Variants of an antibody Fv against an archaeal RidA family protein

The target, a RidA family protein from Archaea: MKGIPELPNHPKPVGPYSHCVVANGLVFISGQAPLRPGAKSGEWAAADIGGQTRQCLRNIQSILEELDLGLRSVVRTTVLLSDPGDFAAMNEAYREFFPEEPPARSTVRLGLELPGLRVSIDAIAVYEPQTEE

The starting Fv, numbered sequentially along each chain: VH: QVQLVQSGAEVKKPGASVKVSCKASGYTSIRLRINWMRQAPGQGLEWMGWIMRVGGPTKYADKFQGRVTFTLDTSISTAYMELSRLRSDDTAVYYCARAIGPFSLTIGYWGQGTLVTVSS VL: DVVMTQSPLSLPVTLGQPASISCRSSQSVLTYDGINYLHWYLQKPGQSPQLLIYKASDRASGVPDRFSGSGSGTDFTLKISRVEAEDVGVYYCMQNLHHPYTFGQGTKLEIK

The predicted pose of the binder on its target:
């Protein structure tokens, strides 16, 4: 089963993709730019890597909350960095959201260059449907 | 299929509290989010807020903030709405309701309603 | 709060004739994902509200095709192509994009 949740408080995709897809007990979350809800591309939530990392993760958290999930359900992330020199500062902010039992992770170069964009983060979470008893 | 069964009518005095229950049945595959609405006699519908599963977030309409509490007991599939410091203008039928499916925010399944009468 | 304004508030209709109800929101209910978060409910006498139309134009399960919805952004219309006796009740539009979620005042449909 494949489903696309309604996400009224998240920016419309800028291309042919969904922000979130649920299939086979998993939640696939597209890369989140560091945009506050309602912000336009280029209006990053902060200039620094820490602030941008936090906003990406808050956006992921917000999507998961639409499915009655939290960051503890996340099993995989991919962190895309524009500047590898941001690795340590990114980790500082990232740790705030995954202090215990962090997900598996890849950290790779963000090849899409937009002015001021320093990080994008995607995630995969576990989604287990609930039944009444 | 999906049923939301609410507790029976209540008569309360001003200043008291009321706790309305909403038991879900026929639910098989979606995360439970319960919305609460009310309808004063002869009047329209008013949204009070929603609760997600135990440990999940709640949202209260500002008008009710500080007077209403939503809770959920997942072991018996029952949601509760408690409204405190009741006034005569809280007299209404109170409804619980949930979304039509796991990927939609559209409210589509409603309980039968619970009349709460506040009179001295 | 987003104000939902319905027109008319009272709608007497002859059996078999069409009916139309308007709903206007004080703010747009069309958002980033292209969805209008505008829904229509019918409350028959003595019953709970039942969903008729969701996301402006989608019919809920079991709703006859004589019911249709249209509109976008701030202006919406519910149409009944041929009114039947079972259609009597109060019709509400409702938005669930902006908190608090809000309903229109209701339109009471009656058979002449």

Every structure and effect on binding described here was computed rather than measured, and is at best a reasonable guess.

1. VH R31M replaced a charged arginine in CDR-H1 with a flexible, nonpolar methionine. The starting design had no reliable placement on the target, so what the arginine touched was unknown. Predicted affinity decreased. The variant could not be placed reliably either, so no contact explained the loss, and the start remained the current lead.

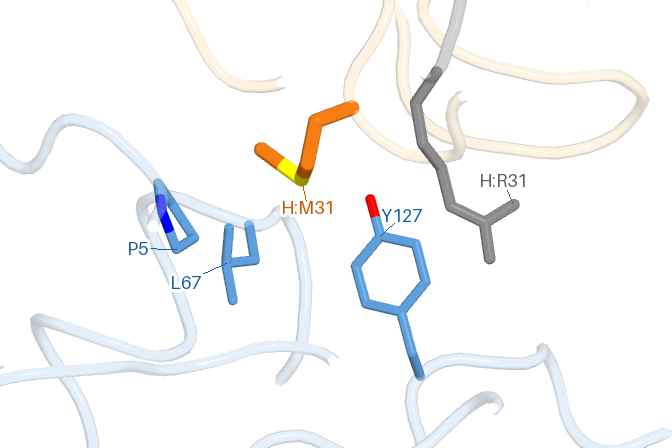
VH R31M near target P5, L67 and Y127, with the old binder laid onto the new pose, the old side chain gray, the new one orange and target residues blue. Throughout, dashed lines are the polar contacts of just the one model drawn; the text counts only contacts that most of the models share.

2. VH R53E + VL Y37F reversed a charge in CDR-H2 and removed a tyrosine hydroxyl in CDR-L1, at positions with no known partners. The modelled interface deteriorated. The pose was still uncertain, and the effects of the two changes could not be separated.

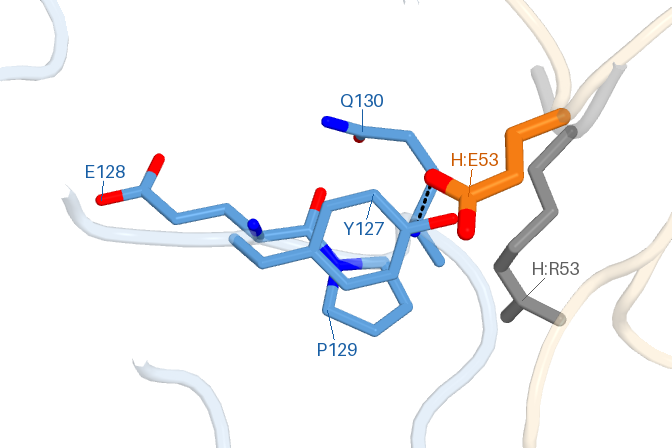
VH R53E near target Y127, E128, P129 and Q130, with the old binder laid onto the new pose.

3. VH R31F + VH L105K exchanged a positive charge for an aromatic ring in CDR-H1 and put a positive charge in place of a CDR-H3 leucine. Relative to the start, predicted affinity decreased. No dependable contacts were available, before or after, to show why.

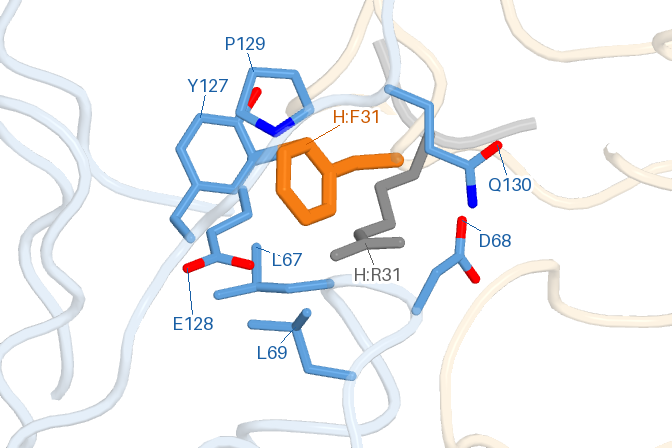
VH R31F with target L67 to L69 and Y127 to Q130.

4. VH Y27L swapped a CDR-H1 tyrosine, whose contacts were undefined, for a smaller aliphatic side chain. The modelled interface deteriorated, and the binder's position remained too uncertain to suggest a cause.

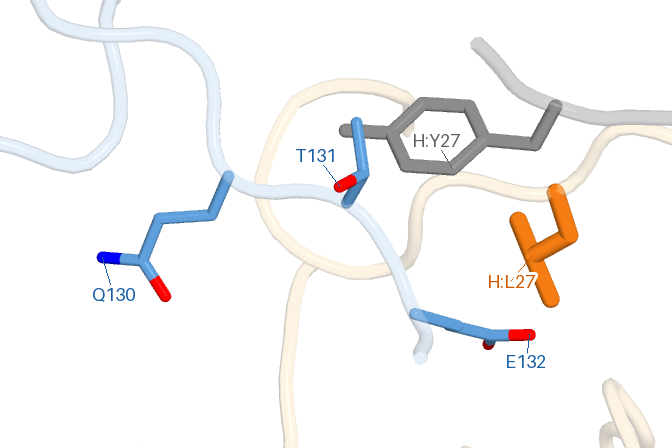
VH Y27L beside target Q130, T131 and E132.

5. VH Y27N put a small polar amide at the same position. Predicted affinity decreased, again without a trustworthy pose. Since both a nonpolar and a polar replacement had fared worse, the aromatic ring may have mattered, perhaps in supporting the loop.

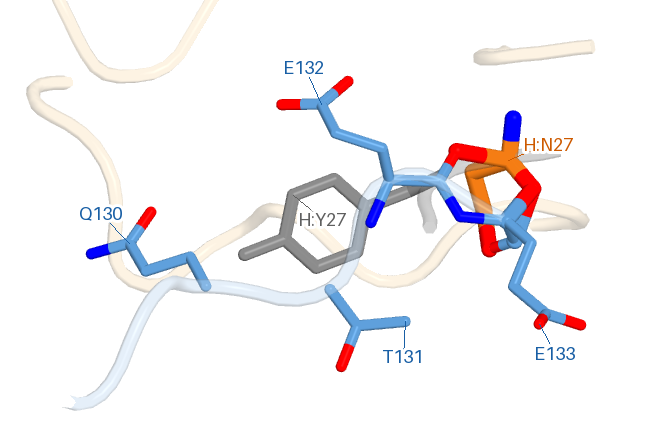
VH Y27N beside target Q130 to E133.

6. VH F103H replaced a CDR-H3 phenylalanine, which had no assignable partners, with a smaller and more polar ring. The modelled interface deteriorated. Lost hydrophobic surface was a possible reason, but the unresolved pose offered no way to check it.

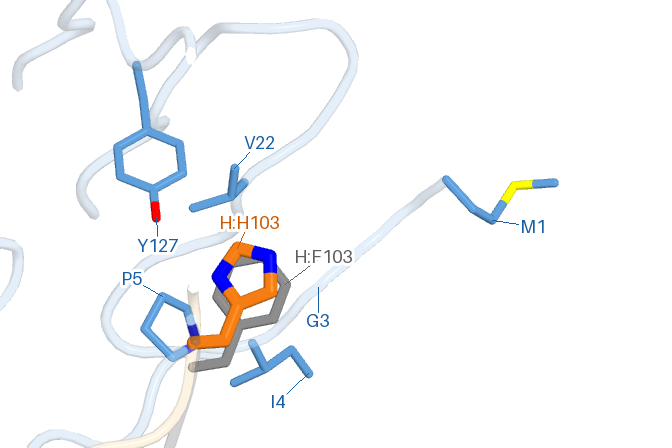
VH F103H among target M1, G3, I4, P5, V22 and Y127.

7. VH I30S + VH F103W made a CDR-H1 isoleucine small and polar while enlarging the CDR-H3 ring. The pair decreased predicted affinity. Contacts were undefined for both old and new residues, and either change could have been responsible.

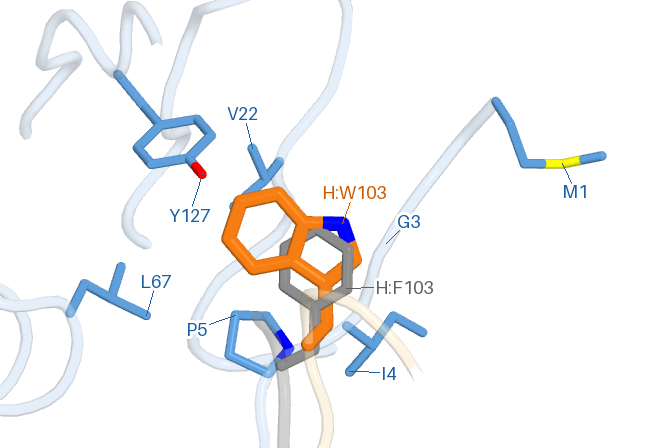
VH F103W among target M1, G3, I4, P5, V22, L67 and Y127.

8. VH R31Y + VL Y37F combined a tyrosine in place of the CDR-H1 arginine with removal of the CDR-L1 hydroxyl. The modelled interface deteriorated, with no credible pose to interpret. Methionine, phenylalanine and tyrosine at VH 31 had all appeared in poorer variants, although only methionine had been tried alone.

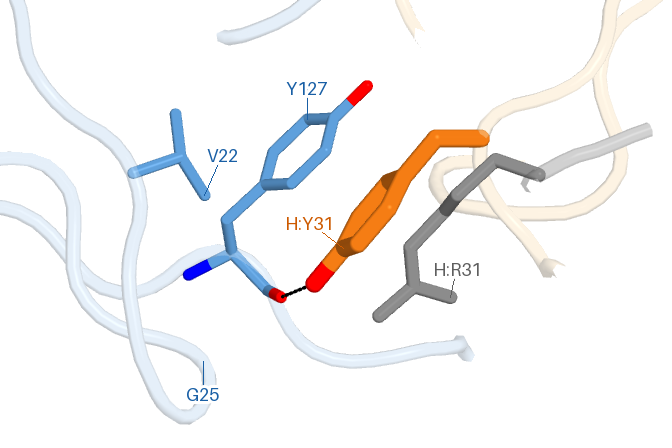
VH R31Y near target V22, G25 and Y127, with the old binder laid onto the new pose.

9. VH F103L + VL Y37N removed aromatic rings of unknown role from CDR-H3 and CDR-L1. Predicted affinity decreased. The placement stayed ambiguous and gave no explanation, and the starting design was still the current lead.

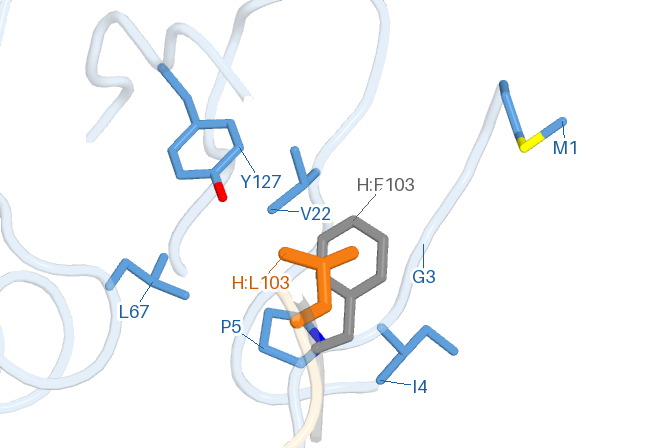
VH F103L among target M1, G3, I4, P5, V22, L67 and Y127.

10. VH S29G removed the side chain of a CDR-H1 serine with no established contacts. The modelled interface improved greatly, and the binder now took a well-defined pose. The glycine itself only grazed target Q130, too little to explain the gain. Glycine needs little room and allows backbone angles that other residues disfavor, so it may have let the loop present its neighbors to the target. This variant became the current lead.

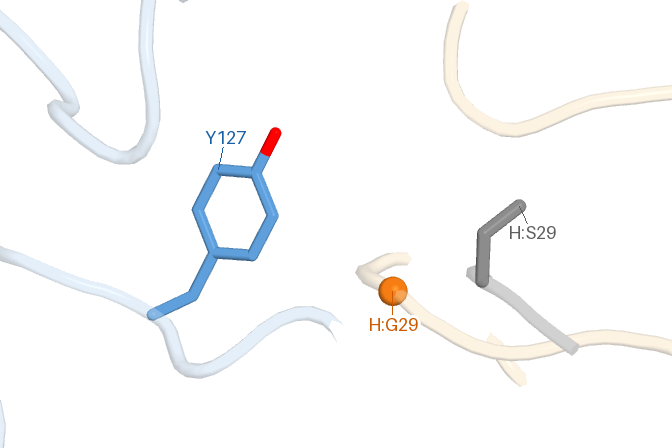
VH S29G near target Y127, with the old binder laid onto the new pose.

11. VL Y32L changed a CDR-L1 tyrosine that hydrogen-bonded to the backbone of target L7 and lay against target K12 and P13. Predicted affinity decreased. The pose shifted, with the leucine touching target N9, H10 and P37 and making a main-chain hydrogen bond with target K12. VH S104 gained a hydrogen bond to target E6, and VL D33 met target L7 and P8. However, VH I30 left target L67, VH R31 lost its hydrogen bond to the target E6 backbone, and VH R33 lost its salt bridge to target E66. These CDR-H1 losses probably outweighed the gains, and the change was dropped.

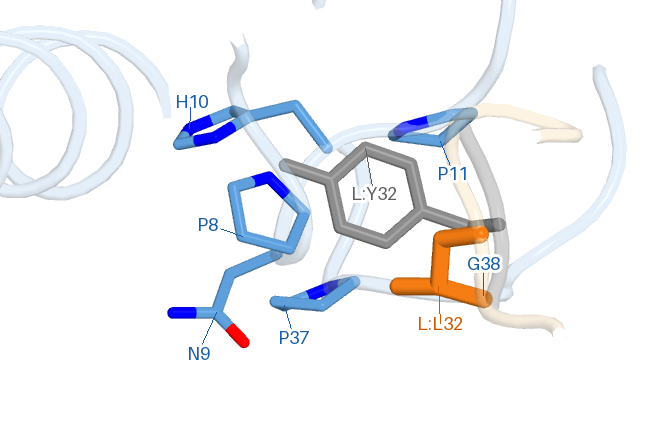
VL Y32L with target P8 to P11, P37 and G38, with the old binder laid onto the new pose.

12. VH F103H + VH S104K altered adjacent CDR-H3 residues. The phenylalanine rested on target G3, P5 and V22 and shared a main-chain hydrogen bond with target E6, which the serine only brushed. The modelled interface deteriorated sharply, and the binder could no longer be placed with confidence. Histidine plausibly suited this nonpolar patch poorly, consistent with variant 6, but the long, charged lysine may also have interfered. Neither change was kept.

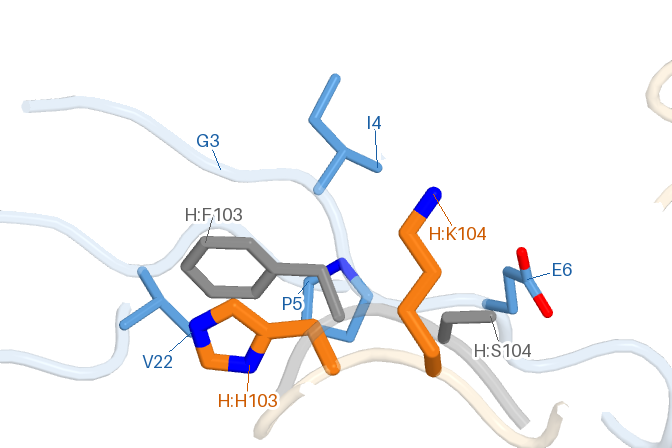
VH F103H + VH S104K near target G3 to E6 and V22, with the variant laid onto the earlier design's pose.

13. VL Y37N, this time alone, shortened a CDR-L1 side chain that lay against target E6 and P8. There was a large decrease in predicted affinity, and the defined pose was lost. Aromatic faces pack well against proline rings, and asparagine probably lacked the reach and surface to substitute. The current lead kept its tyrosine.

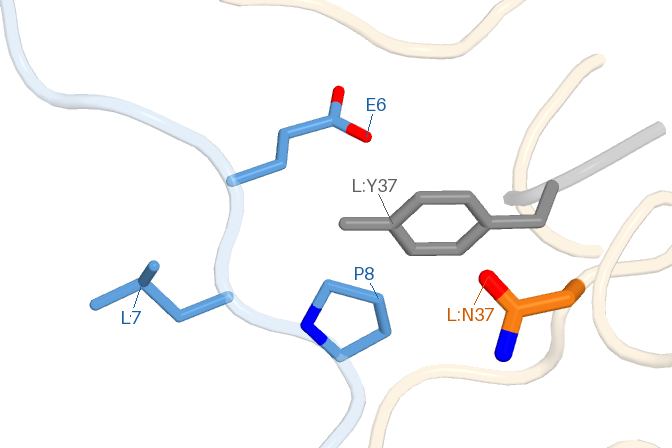
VL Y37N beside target E6, L7 and P8.

14. VH V54L + VL T31A lengthened a CDR-H2 side chain and trimmed one in CDR-L1. The valine touched target D68 and hydrogen-bonded to it through the binder's backbone, while the threonine contacted target P8. Predicted affinity increased. The leucine lay against target E128 instead, and the alanine kept the proline contact. VH R33 moved its salt bridge from target E66 to D68, and VH R31 gained a hydrogen bond to the target E66 backbone and contact with target L67. Meanwhile, VH M52 left target E66 and VH P57 left target E65. The rearranged VH loops may have fitted this acidic stretch better, though neither change could be credited alone. Both were carried forward.

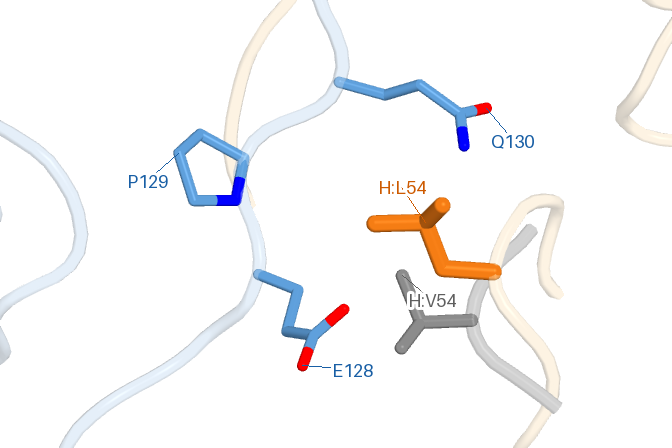
VH V54L near target E128, P129 and Q130, with the old binder laid onto the new pose.

15. VH Y27W + VH M52V enlarged a CDR-H1 ring that only skimmed target Q130 and E132, and shortened a CDR-H2 methionine resting on target D68. The modelled interface improved. The tryptophan made no persistent target contact and the valine still touched target D68, so the contacts did not explain the gain. Either residue might have steadied its loop from within the binder. This variant became the current lead.

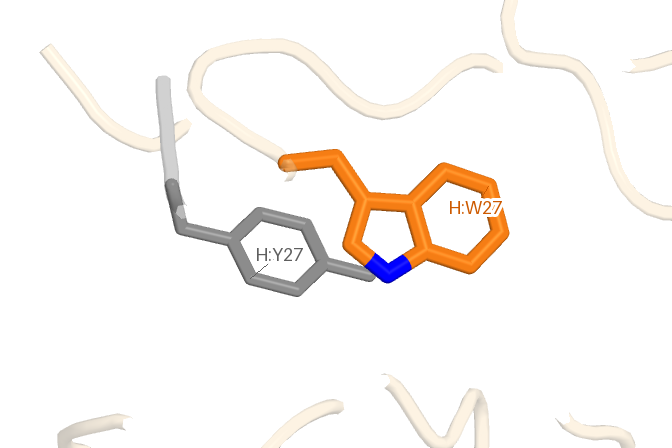
VH Y27W, with the old binder laid onto the new pose and no target residue near enough to draw.

16. VH F103N + VL L97V made side chains smaller in CDR-H3 and CDR-L3. The phenylalanine covered target M1 through P5 and V22, and the leucine contacted target P8. Predicted affinity decreased. The asparagine kept target G3, I4 and P5 and the main-chain hydrogen bond with target E6, but lost target M1, K2 and V22. The valine hardly reached target P8. Reduced nonpolar packing at either site was the likely cost, which a new contact between VH R31 and target D68 apparently did not offset. The pair was not kept.

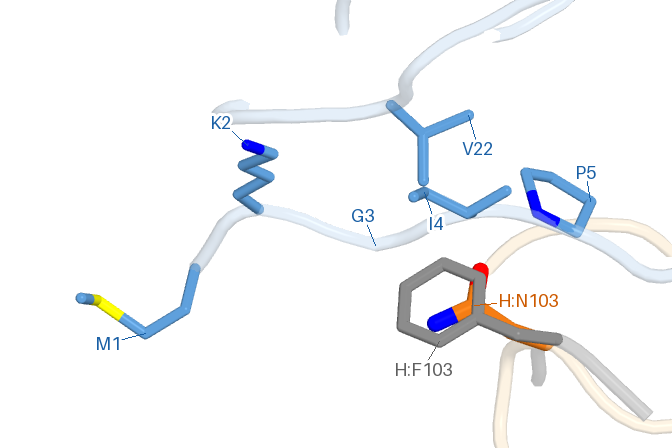
VH F103N among target M1 to P5 and V22.

The best design overall was variant 15, carrying VH Y27W + VH S29G + VH M52V + VH V54L + VL T31A. Its modelled interface was well defined and greatly improved over the start.

Its sequence: VH: QVQLVQSGAEVKKPGASVKVSCKASGWTGIRLRINWMRQAPGQGLEWMGWIVRLGGPTKYADKFQGRVTFTLDTSISTAYMELSRLRSDDTAVYYCARAIGPFSLTIGYWGQGTLVTVSS VL: DVVMTQSPLSLPVTLGQPASISCRSSQSVLAYDGINYLHWYLQKPGQSPQLLIYKASDRASGVPDRFSGSGSGTDFTLKISRVEAEDVGVYYCMQNLHHPYTFGQGTKLEIK

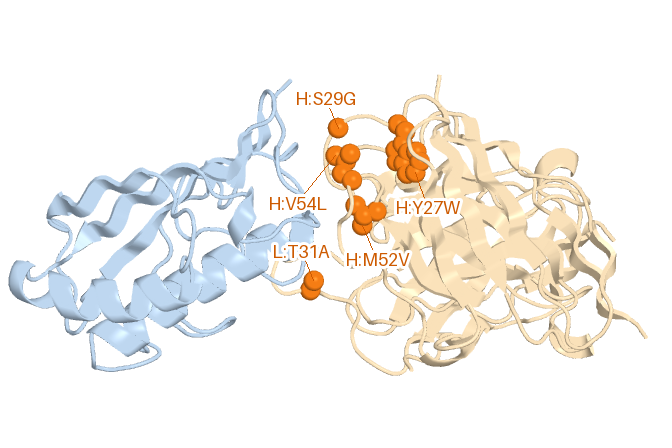
The final complex, with the target pale blue, the binder pale orange and side chains that differ from the start as orange spheres.

The predictions favored a binder that held the target's N-terminal segment with nonpolar side chains and backbone hydrogen bonds. Phenylalanine at VH 103 covered target M1 through P5 and V22, and every variant replacing it fared worse, though only histidine was tried alone. Target P8 was surrounded by VH L105 and VL A31, D33, Y37 and L97, while VL Y32 bonded to its backbone and lay along target N9 to P11. Single changes supported keeping both of these VL tyrosines.

Around the target's acidic residues, the favored design offered positive side chains. VL K55 paired with target E6, VH R33 paired with target D68, and VH R31 bonded to the backbones of target E6 and E66. Nonpolar packing came from VH I30 against target V22, L67 and Y127, and from VH V52 and P57 against target D68. Most of these roles rested on the modelled structure rather than on isolated changes.

The predictions also favored glycine at VH 29, which gave the largest gain while hardly touching the target, and an aromatic residue at VH 27, both perhaps through loop shape. They argued against replacing the arginine at VH 31, making VH 103 smaller or more polar, and trading the rings at VL 32 and VL 37 for shorter side chains.